A histidine, able both to hydrogen-bond and to lie against nonpolar groups, stood out on a strand of the target, ferrous iron transport protein A from Burkholderiales. The binder facing it was a nanobody. Every structure and every verdict on binding below came from computation, and none from experiment.

Target sequence: MRPEVSVPVTLDDALLRQPLQVDGIDVTGAPPEWATWLSDIGFVPGERVMLLHRAAMGGDPLVARIGLSTFALRRAEAACIQVSVPAGA

Starting nanobody: QVQLVESGGGLVQAGGSLRLSCAASGFTFSITLTHWYRQAPGKEREWVAAILNTNVLPHYADSVKGRFTISRDNAKNTVYLQMNSLKPEDTAVYYCNVAAIDDYGDSEEYWGQGTQVTVSA

In silico complex, binder last:
Amino acid sequence: MRPEVSVPVTLDDALLRQPLQVDGIDVTGAPPEWATWLSDIGFVPGERVMLLHRAAMGGDPLVARIGLSTFALRRAEAACIQVSVPAGA
Amino acid sequence: QVQLVESGGGLVQAGGSLRLSCAASGFTFSITLTHWYRQAPGKEREWVAAILNTNVLPHYADSVKGRFTISRDNAKNTVYLQMNSLKPEDTAVYYCNVAAIDDYGDSEEYWGQGTQVTVSA
């Protein structure tokens, strides 16, 4: 459990252009319906994800690629998406 | 040459409406995220709304939800901000920003000149 580099826990913490995978959705402190909504648009465990863009002042929204799709997400939504570096990275 | 031109600002009484436009020209079509930002005198720039050109799911700051609507006409390459139920605290210069984004996360951002919105009590 000891990260040796800055490895994001959530998509909101990700570096731009870092290949990641979805580990799951955690809506603690967020509307519970976001868990279903985020899963329905493709944020499911094992799926490949990459943060493509952040607004200049670190604000909303972010742009992420999930699989073959691209979505704009609020930072609060991205904070619900748990991510890790894929094996072999 | 890429240009963004905002229009539609003006003076309006509280409770009134304005529609801002952001017309884009001179760039190759790509993934684009269009933002509206605003800046009141003496305050930091504040994000207002955004819309992505490929999945036209709009996003709003909490302060404007239910009052403002962002939309896009791809045939005219223009993004609109319909502002209803305006309040004096909406007074600001409104800026259009477009981020053109590739599949690898490289982006270029473009800004308009700003358009003044003034809401009187």

Residues were numbered sequentially along each chain, without an antibody numbering scheme. The histidine, target H53, met A99, I101, S107 and E109 of the binder's CDR3. Target P61, in a loop, lay against binder L33 and H35 of CDR1, framework W47, and A50 of CDR2. The rest of CDR2 reached the target strand from T70 to L73 and the helix residue W37. Each mutant was built on the best design so far, the baseline, and compared with it.

The first mutant combined L52P in CDR2 with G105N in CDR3 and was predicted to impair binding. Binder L52 had rested against target T70 and F71, while G105 only grazed target R17 and L52. The mutant could not be placed reliably. Proline may have removed a useful hydrophobic contact or strained the loop, but the two replacements were not separated.

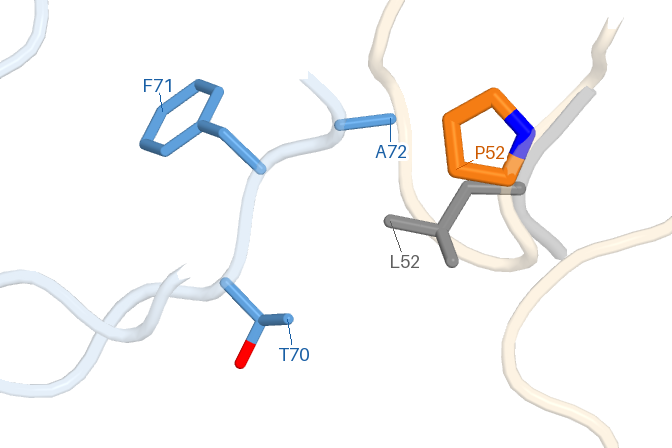
Binder L52P near target T70, F71 and A72, overlaid on the earlier pose, with the old side chain gray, the new one orange and target residues blue. Throughout, dashed lines are the polar contacts of just the one model drawn; some don't hold up in repeat predictions, and the text doesn't count them.

T54D, in CDR2, was predicted to be tolerated, with no real change. Neither threonine nor aspartate kept a steady hold on the target. Neighboring binder N55 lost its hydrogen bond to the target T70 backbone at no evident cost. The baseline stayed.

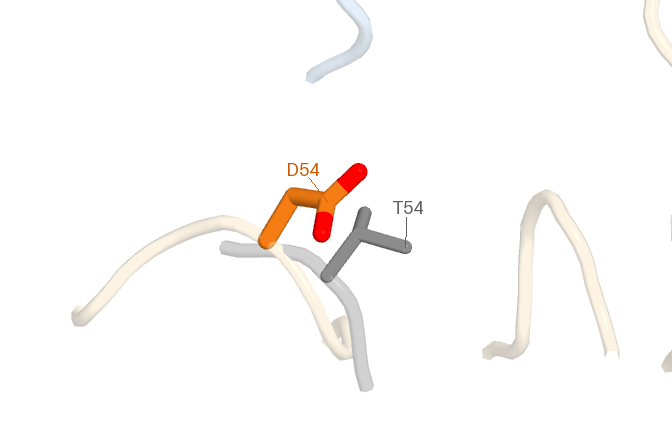
Binder T54D, with no target residue close enough to be drawn.

For E109F, in CDR3, the predicted effect was negative. The glutamate had both touched target H53 and hydrogen-bonded to it. Phenylalanine cannot supply that bond, a possible reason why no dependable binding arrangement emerged.

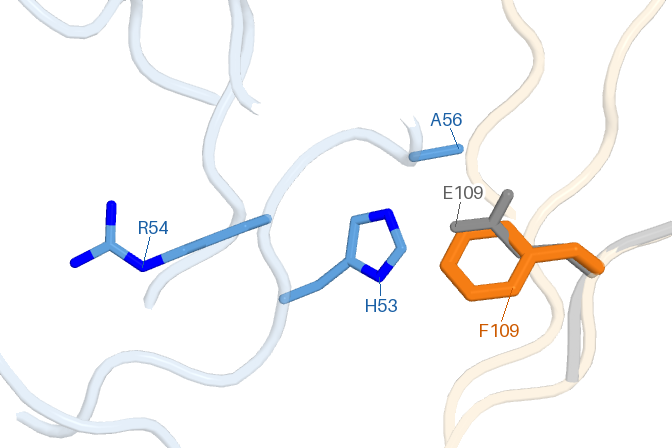
Binder E109F beside target H53, R54 and A56.

L33R, in CDR1, was disfavored by the calculation. The leucine had sat against target P61 and V63, and with arginine the binder's position became uncertain. A charged group was probably a poor match for this nonpolar patch.

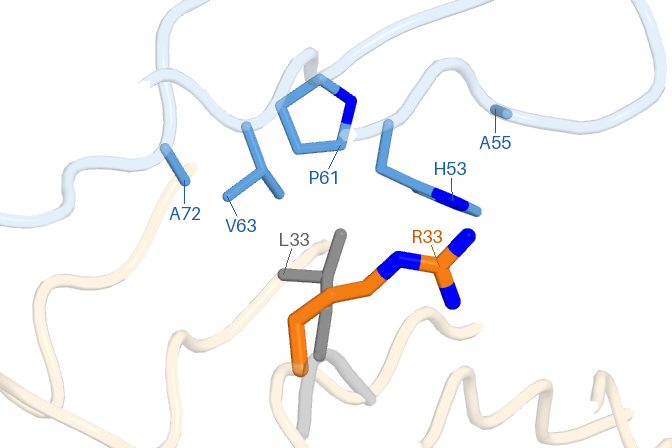
Binder L33R overlaid on the earlier pose, near target H53, A55, P61, V63 and A72.

Together, N55G and L57R in CDR2 left predicted binding about the same. Glycine gave up the hydrogen bond to the target T70 backbone. Arginine preserved the leucine's contact with target W37 and added a salt bridge to target E77. The loss and gain may have cancelled, or both may have been minor, and neither replacement was kept.

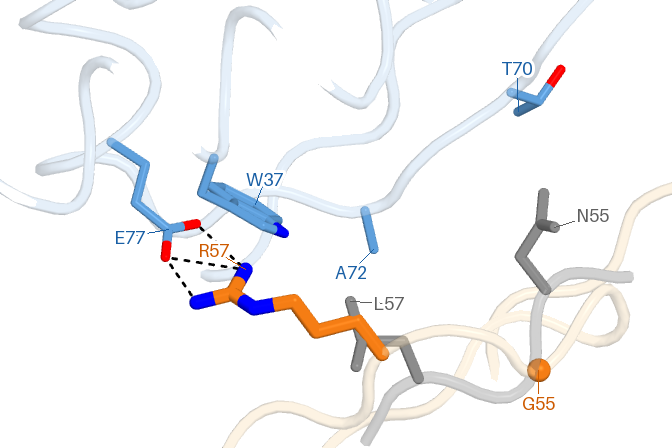
Binder L57R and N55G with target W37, T70, A72 and E77.

The pair L33Y and H59K was predicted to be tolerated, without a gain. Tyrosine retained target P61 and V63 and extended to H53 and A72. In CDR2, lysine still lay along target A72, L73 and R74, but exchanged the histidine's hydrogen bond to the A72 backbone for a salt bridge with target E77. Binder A50 lost touch with P61. The new contacts brought no net benefit, so the baseline stood.

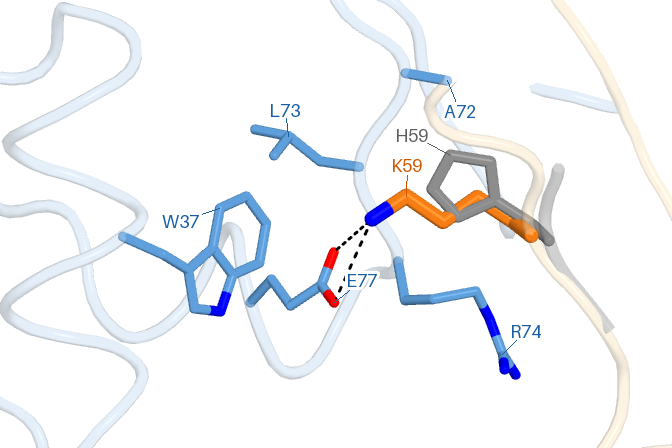
Binder H59K among target W37, A72, L73, R74 and E77.

H59G with the CDR3 replacement D102I was predicted to be damaging, and the mutant's placement was unreliable. Binder D102 had only brushed target L52, whereas H59 had covered target A72 to R74. Removing the histidine side chain seemed the likelier cause, although the isoleucine could not be excluded.

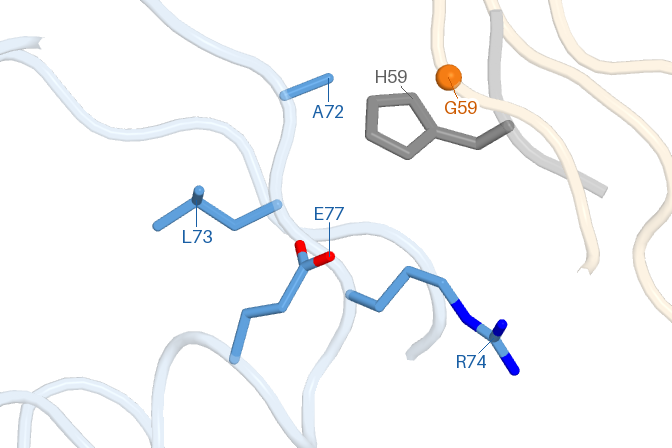
Binder H59G beside target A72, L73, R74 and E77.

The calculation was indifferent to H59M combined with D103F. Methionine lost the hydrogen bond to target A72 but maintained contact from A72 to R74 and also reached P61. In CDR3, the aspartate had been marginal to the interface, while phenylalanine leaned on target R65 and hydrogen-bonded to it through its own backbone. Neither was retained. The replacements at binder position 59, all made in pairs, suggested that filling the space mattered more than the histidine's hydrogen bond.

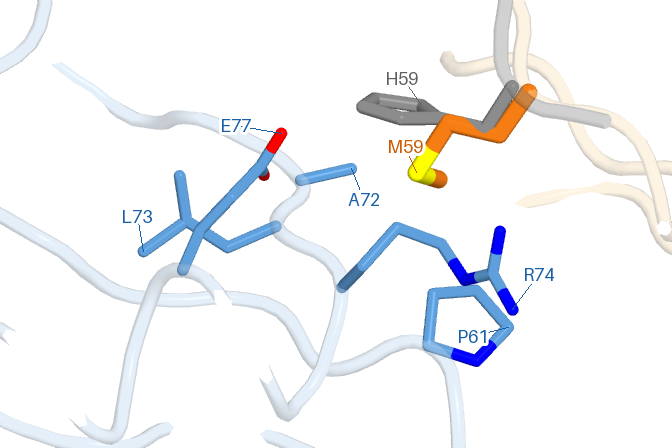
Binder H59M with target P61, A72, L73, R74 and E77.

G105D, in CDR3, was predicted to improve binding. The glycine had scarcely met the target, but the aspartate's backbone formed a hydrogen bond to target R17, and binder S107 settled against target H53. Since the new bond came from the main chain, the aspartate may have helped by shaping the loop or by adding negative charge near the arginine. This mutant became the baseline.

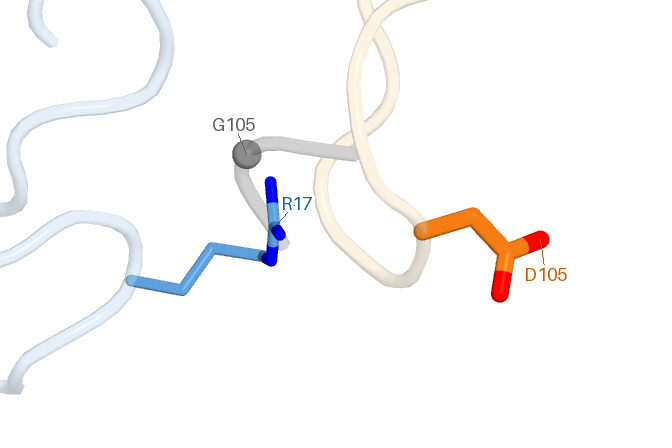
Binder G105D beside target R17, with the old binder overlaid on the new pose.

H35Y in CDR1, together with D102A in CDR3, was strongly favored by the calculation. In the baseline, binder H35 touched target A55 and P61. The longer tyrosine kept these contacts, reached target H53 and hydrogen-bonded to the P61 backbone. Binder D102 had hardly engaged the target, but now the backbones of A102 and D103 both bonded to target R17.

Elsewhere, binder W47 and H59 gained contact with target D60 and P61, respectively. Binder R45 left target M57, binder L52 left target V63, and the salt bridge from binder D106 to R17 disappeared. This mutant alone could not divide the credit between its replacements, and both entered the new baseline.

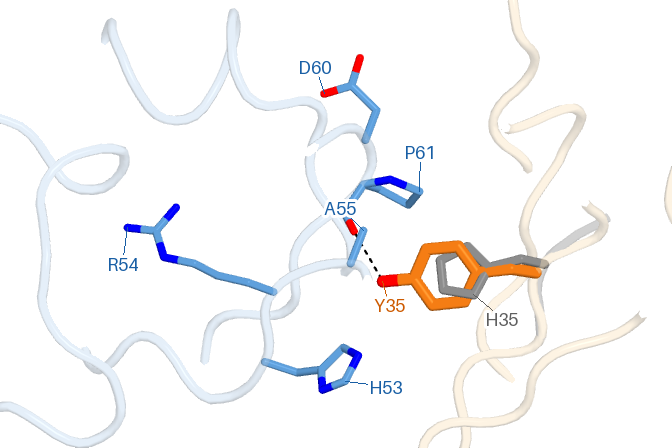
Binder H35Y with target H53, R54, A55, D60 and P61.

Combining the reversion Y35H with L52D was predicted to be severely damaging. The pair removed the tyrosine that spanned target H53, A55 and P61, along with the leucine that met target F71. No trustworthy model of the complex resulted, and either replacement might have been responsible.

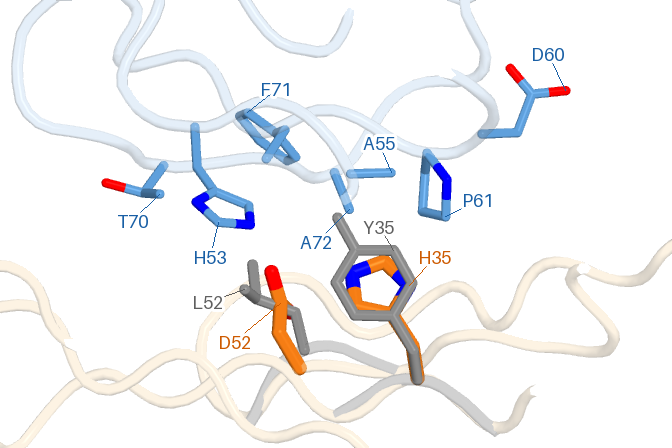
Binder Y35H and L52D overlaid on the earlier pose, near target H53, A55, D60, P61, T70, F71 and A72.

Y35H alone had a strongly negative predicted effect. Histidine held on to target P61 but lost H53, A55 and the hydrogen bond to the P61 backbone. Binder S107 also lost a bond it made in the baseline to the target L52 backbone. New contacts from binder L52 to target V63 and from binder E109 to the target A56 backbone did not compensate. Because A102 was still present, this mutant isolated the tyrosine as a major contributor, probably through its reach and its hydroxyl group.

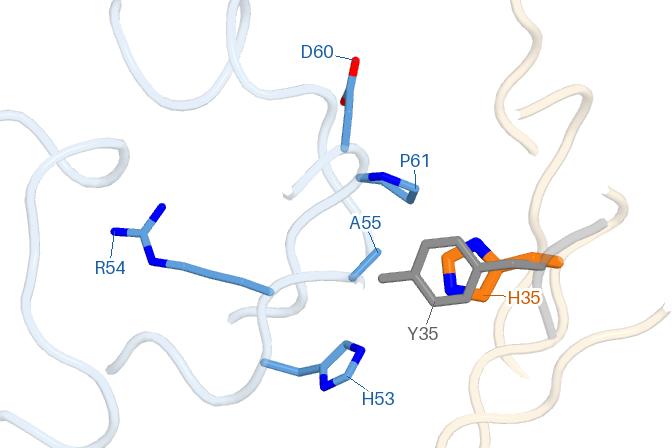
Binder Y35H beside target H53, R54, A55, D60 and P61.

By itself, L52D was predicted to impair binding greatly, and the binder had no well-defined position. Binder L52 had lain against target F71, and a carboxylate there would have to shed water for little return. As the earlier proline mutant had hinted, this position appeared to need a hydrophobic side chain like leucine's.

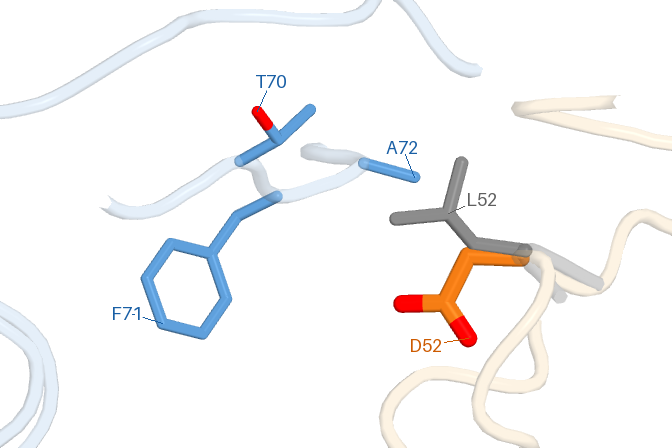
Binder L52D overlaid on the earlier pose, near target T70, F71 and A72.

S107E, in CDR3, was disfavored by the calculation. The serine had touched target H53 and hydrogen-bonded to both H53 and the target L52 backbone. Glutamate preserved the H53 interactions but not the backbone bond, perhaps because it was too long. Binder E109 lost its own hydrogen bond to H53, while binder Y35 gained one.

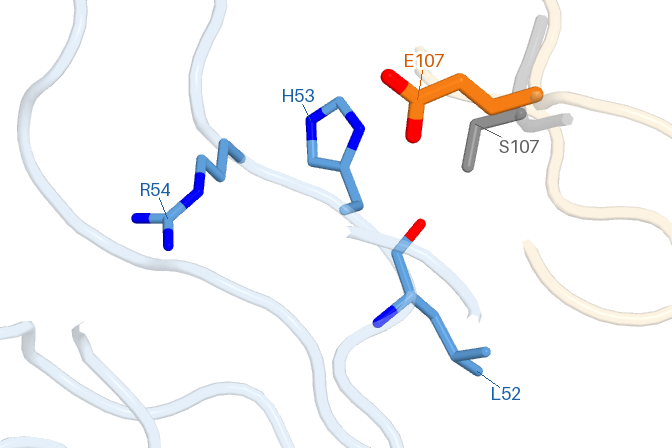
Binder S107E with target L52, H53 and R54.

The predicted effect of Y35Q was negative. Glutamine only skimmed target A55, D60 and P61, and made no hydrogen bond to the P61 backbone. Binder W47 and H59 lost target D60 and P61, respectively, while binder R45 and L52 recovered target M57 and V63. Like histidine, glutamine could hydrogen-bond in principle, but apparently lacked the size and shape to fill this space.

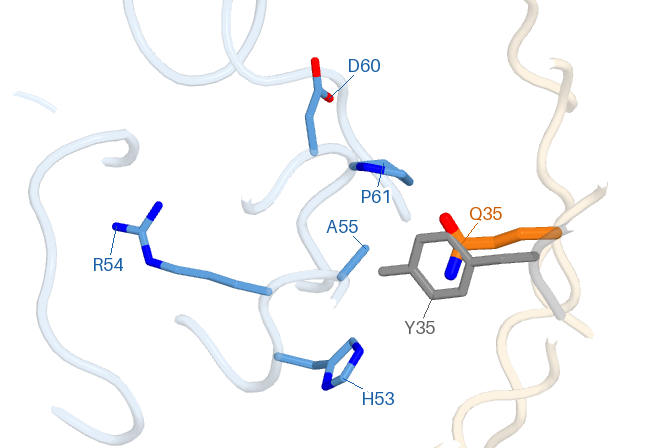
Binder Y35Q beside target H53, R54, A55, D60 and P61.

D105N with S107E was predicted to be damaging. Asparagine lost the backbone hydrogen bond to target R17 and remained only loosely near it. Glutamate again kept target H53 but missed the target L52 backbone, and binder Y35 again bonded to H53. Since S107E was already unfavorable alone, the cost of the asparagine remained unclear.

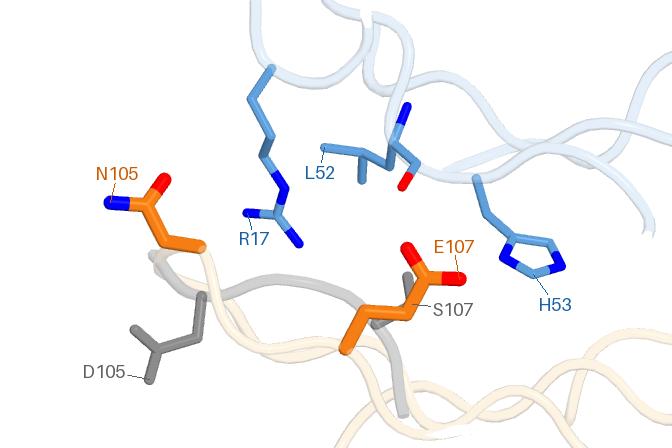
Binder S107E and D105N with target R17, L52 and H53.

S107A was predicted to impair binding. Alanine still touched target H53 but, lacking the hydroxyl, made none of the serine's hydrogen bonds. Binder A102 and D103 let go of target R17 and binder E109 lost its bond to H53, although binder D106 regained its salt bridge with R17. These wider changes suggested that the serine helped hold CDR3 in place.

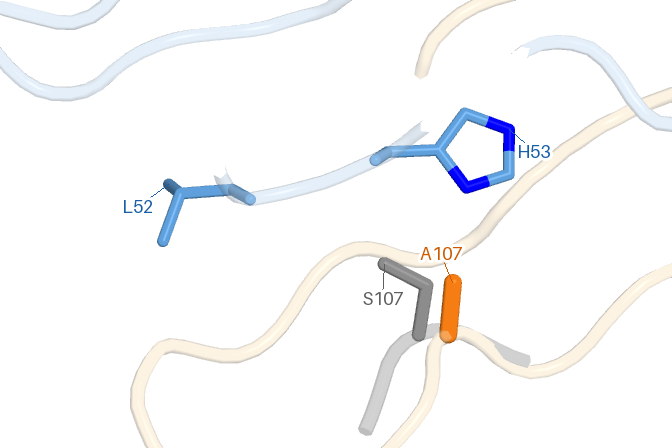
Binder S107A beside target L52 and H53.

For S107D, the predicted effect was negative. Aspartate hydrogen-bonded to target H53 and formed a salt bridge with target R17, but binder D105 lost its backbone bond to that arginine. Like glutamate and alanine, aspartate failed to bond to the target L52 backbone. That shared loss suggested a need for serine's short hydroxyl, which can donate a hydrogen bond as well as accept one.

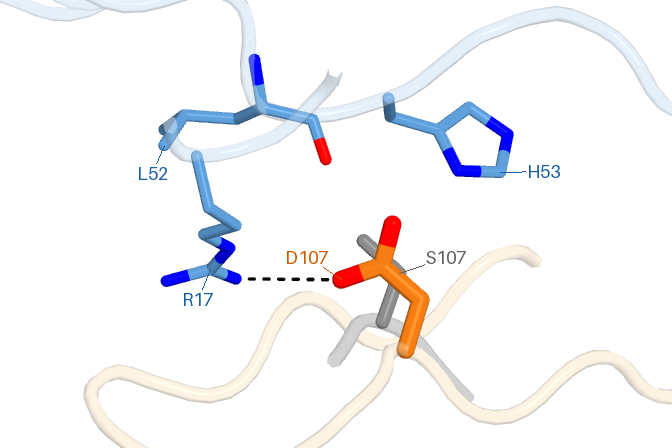
Binder S107D with target R17, L52 and H53.

E109Y was disfavored by the calculation. Tyrosine lay against target H53 and A56 and bonded to the target R54 backbone, but the glutamate's hydrogen bond to H53 was gone. Binder Y35 switched from nonpolar contact with H53 to a hydrogen bond. Binder A102 and D103 released target R17, while binder D106 bridged to R17 and binder R45 touched target M57. Both aromatic replacements at position 109 thus fell short, suggesting that a flexible, acidic partner suited H53 better.

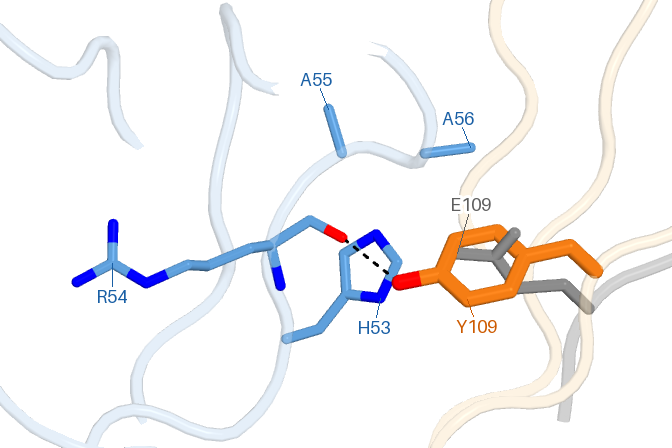
Binder E109Y beside target H53, R54, A55 and A56.

The best design overall carried H35Y, D102A and G105D. It was predicted to bind far better than the starting nanobody, although confidence in its modelled interface was only moderate.

Final nanobody: QVQLVESGGGLVQAGGSLRLSCAASGFTFSITLTYWYRQAPGKEREWVAAILNTNVLPHYADSVKGRFTISRDNAKNTVYLQMNSLKPEDTAVYYCNVAAIADYDDSEEYWGQGTQVTVSA

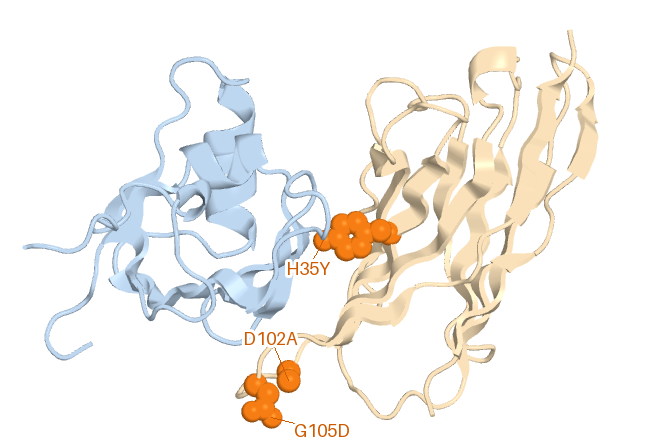
The final complex, with the target pale blue, the binder pale orange and side chains that differ from the start shown as orange spheres.

Against this target, the predictions favored a tyrosine at binder position 35, spanning target H53, A55 and P61 and bonding to the P61 backbone. They favored leucine at binder 52 against target F71, an uncharged side chain at 33 near target V63, and a substantial one at 59 along target A72 to R74. In CDR3, they favored serine at 107 and glutamate at 109 as partners for target H53. Aspartate at 105 was also favored, in a loop that offered its backbone to target R17, while the separate value of alanine at 102 remained untested.

Mutants that added a salt bridge to target E77 brought no predicted gain. The calculations argued against arginine at binder 33 and aspartate at 52, where charge met nonpolar surface, and against smaller side chains at 35, aromatic rings at 109, and giving up the serine hydroxyl at 107.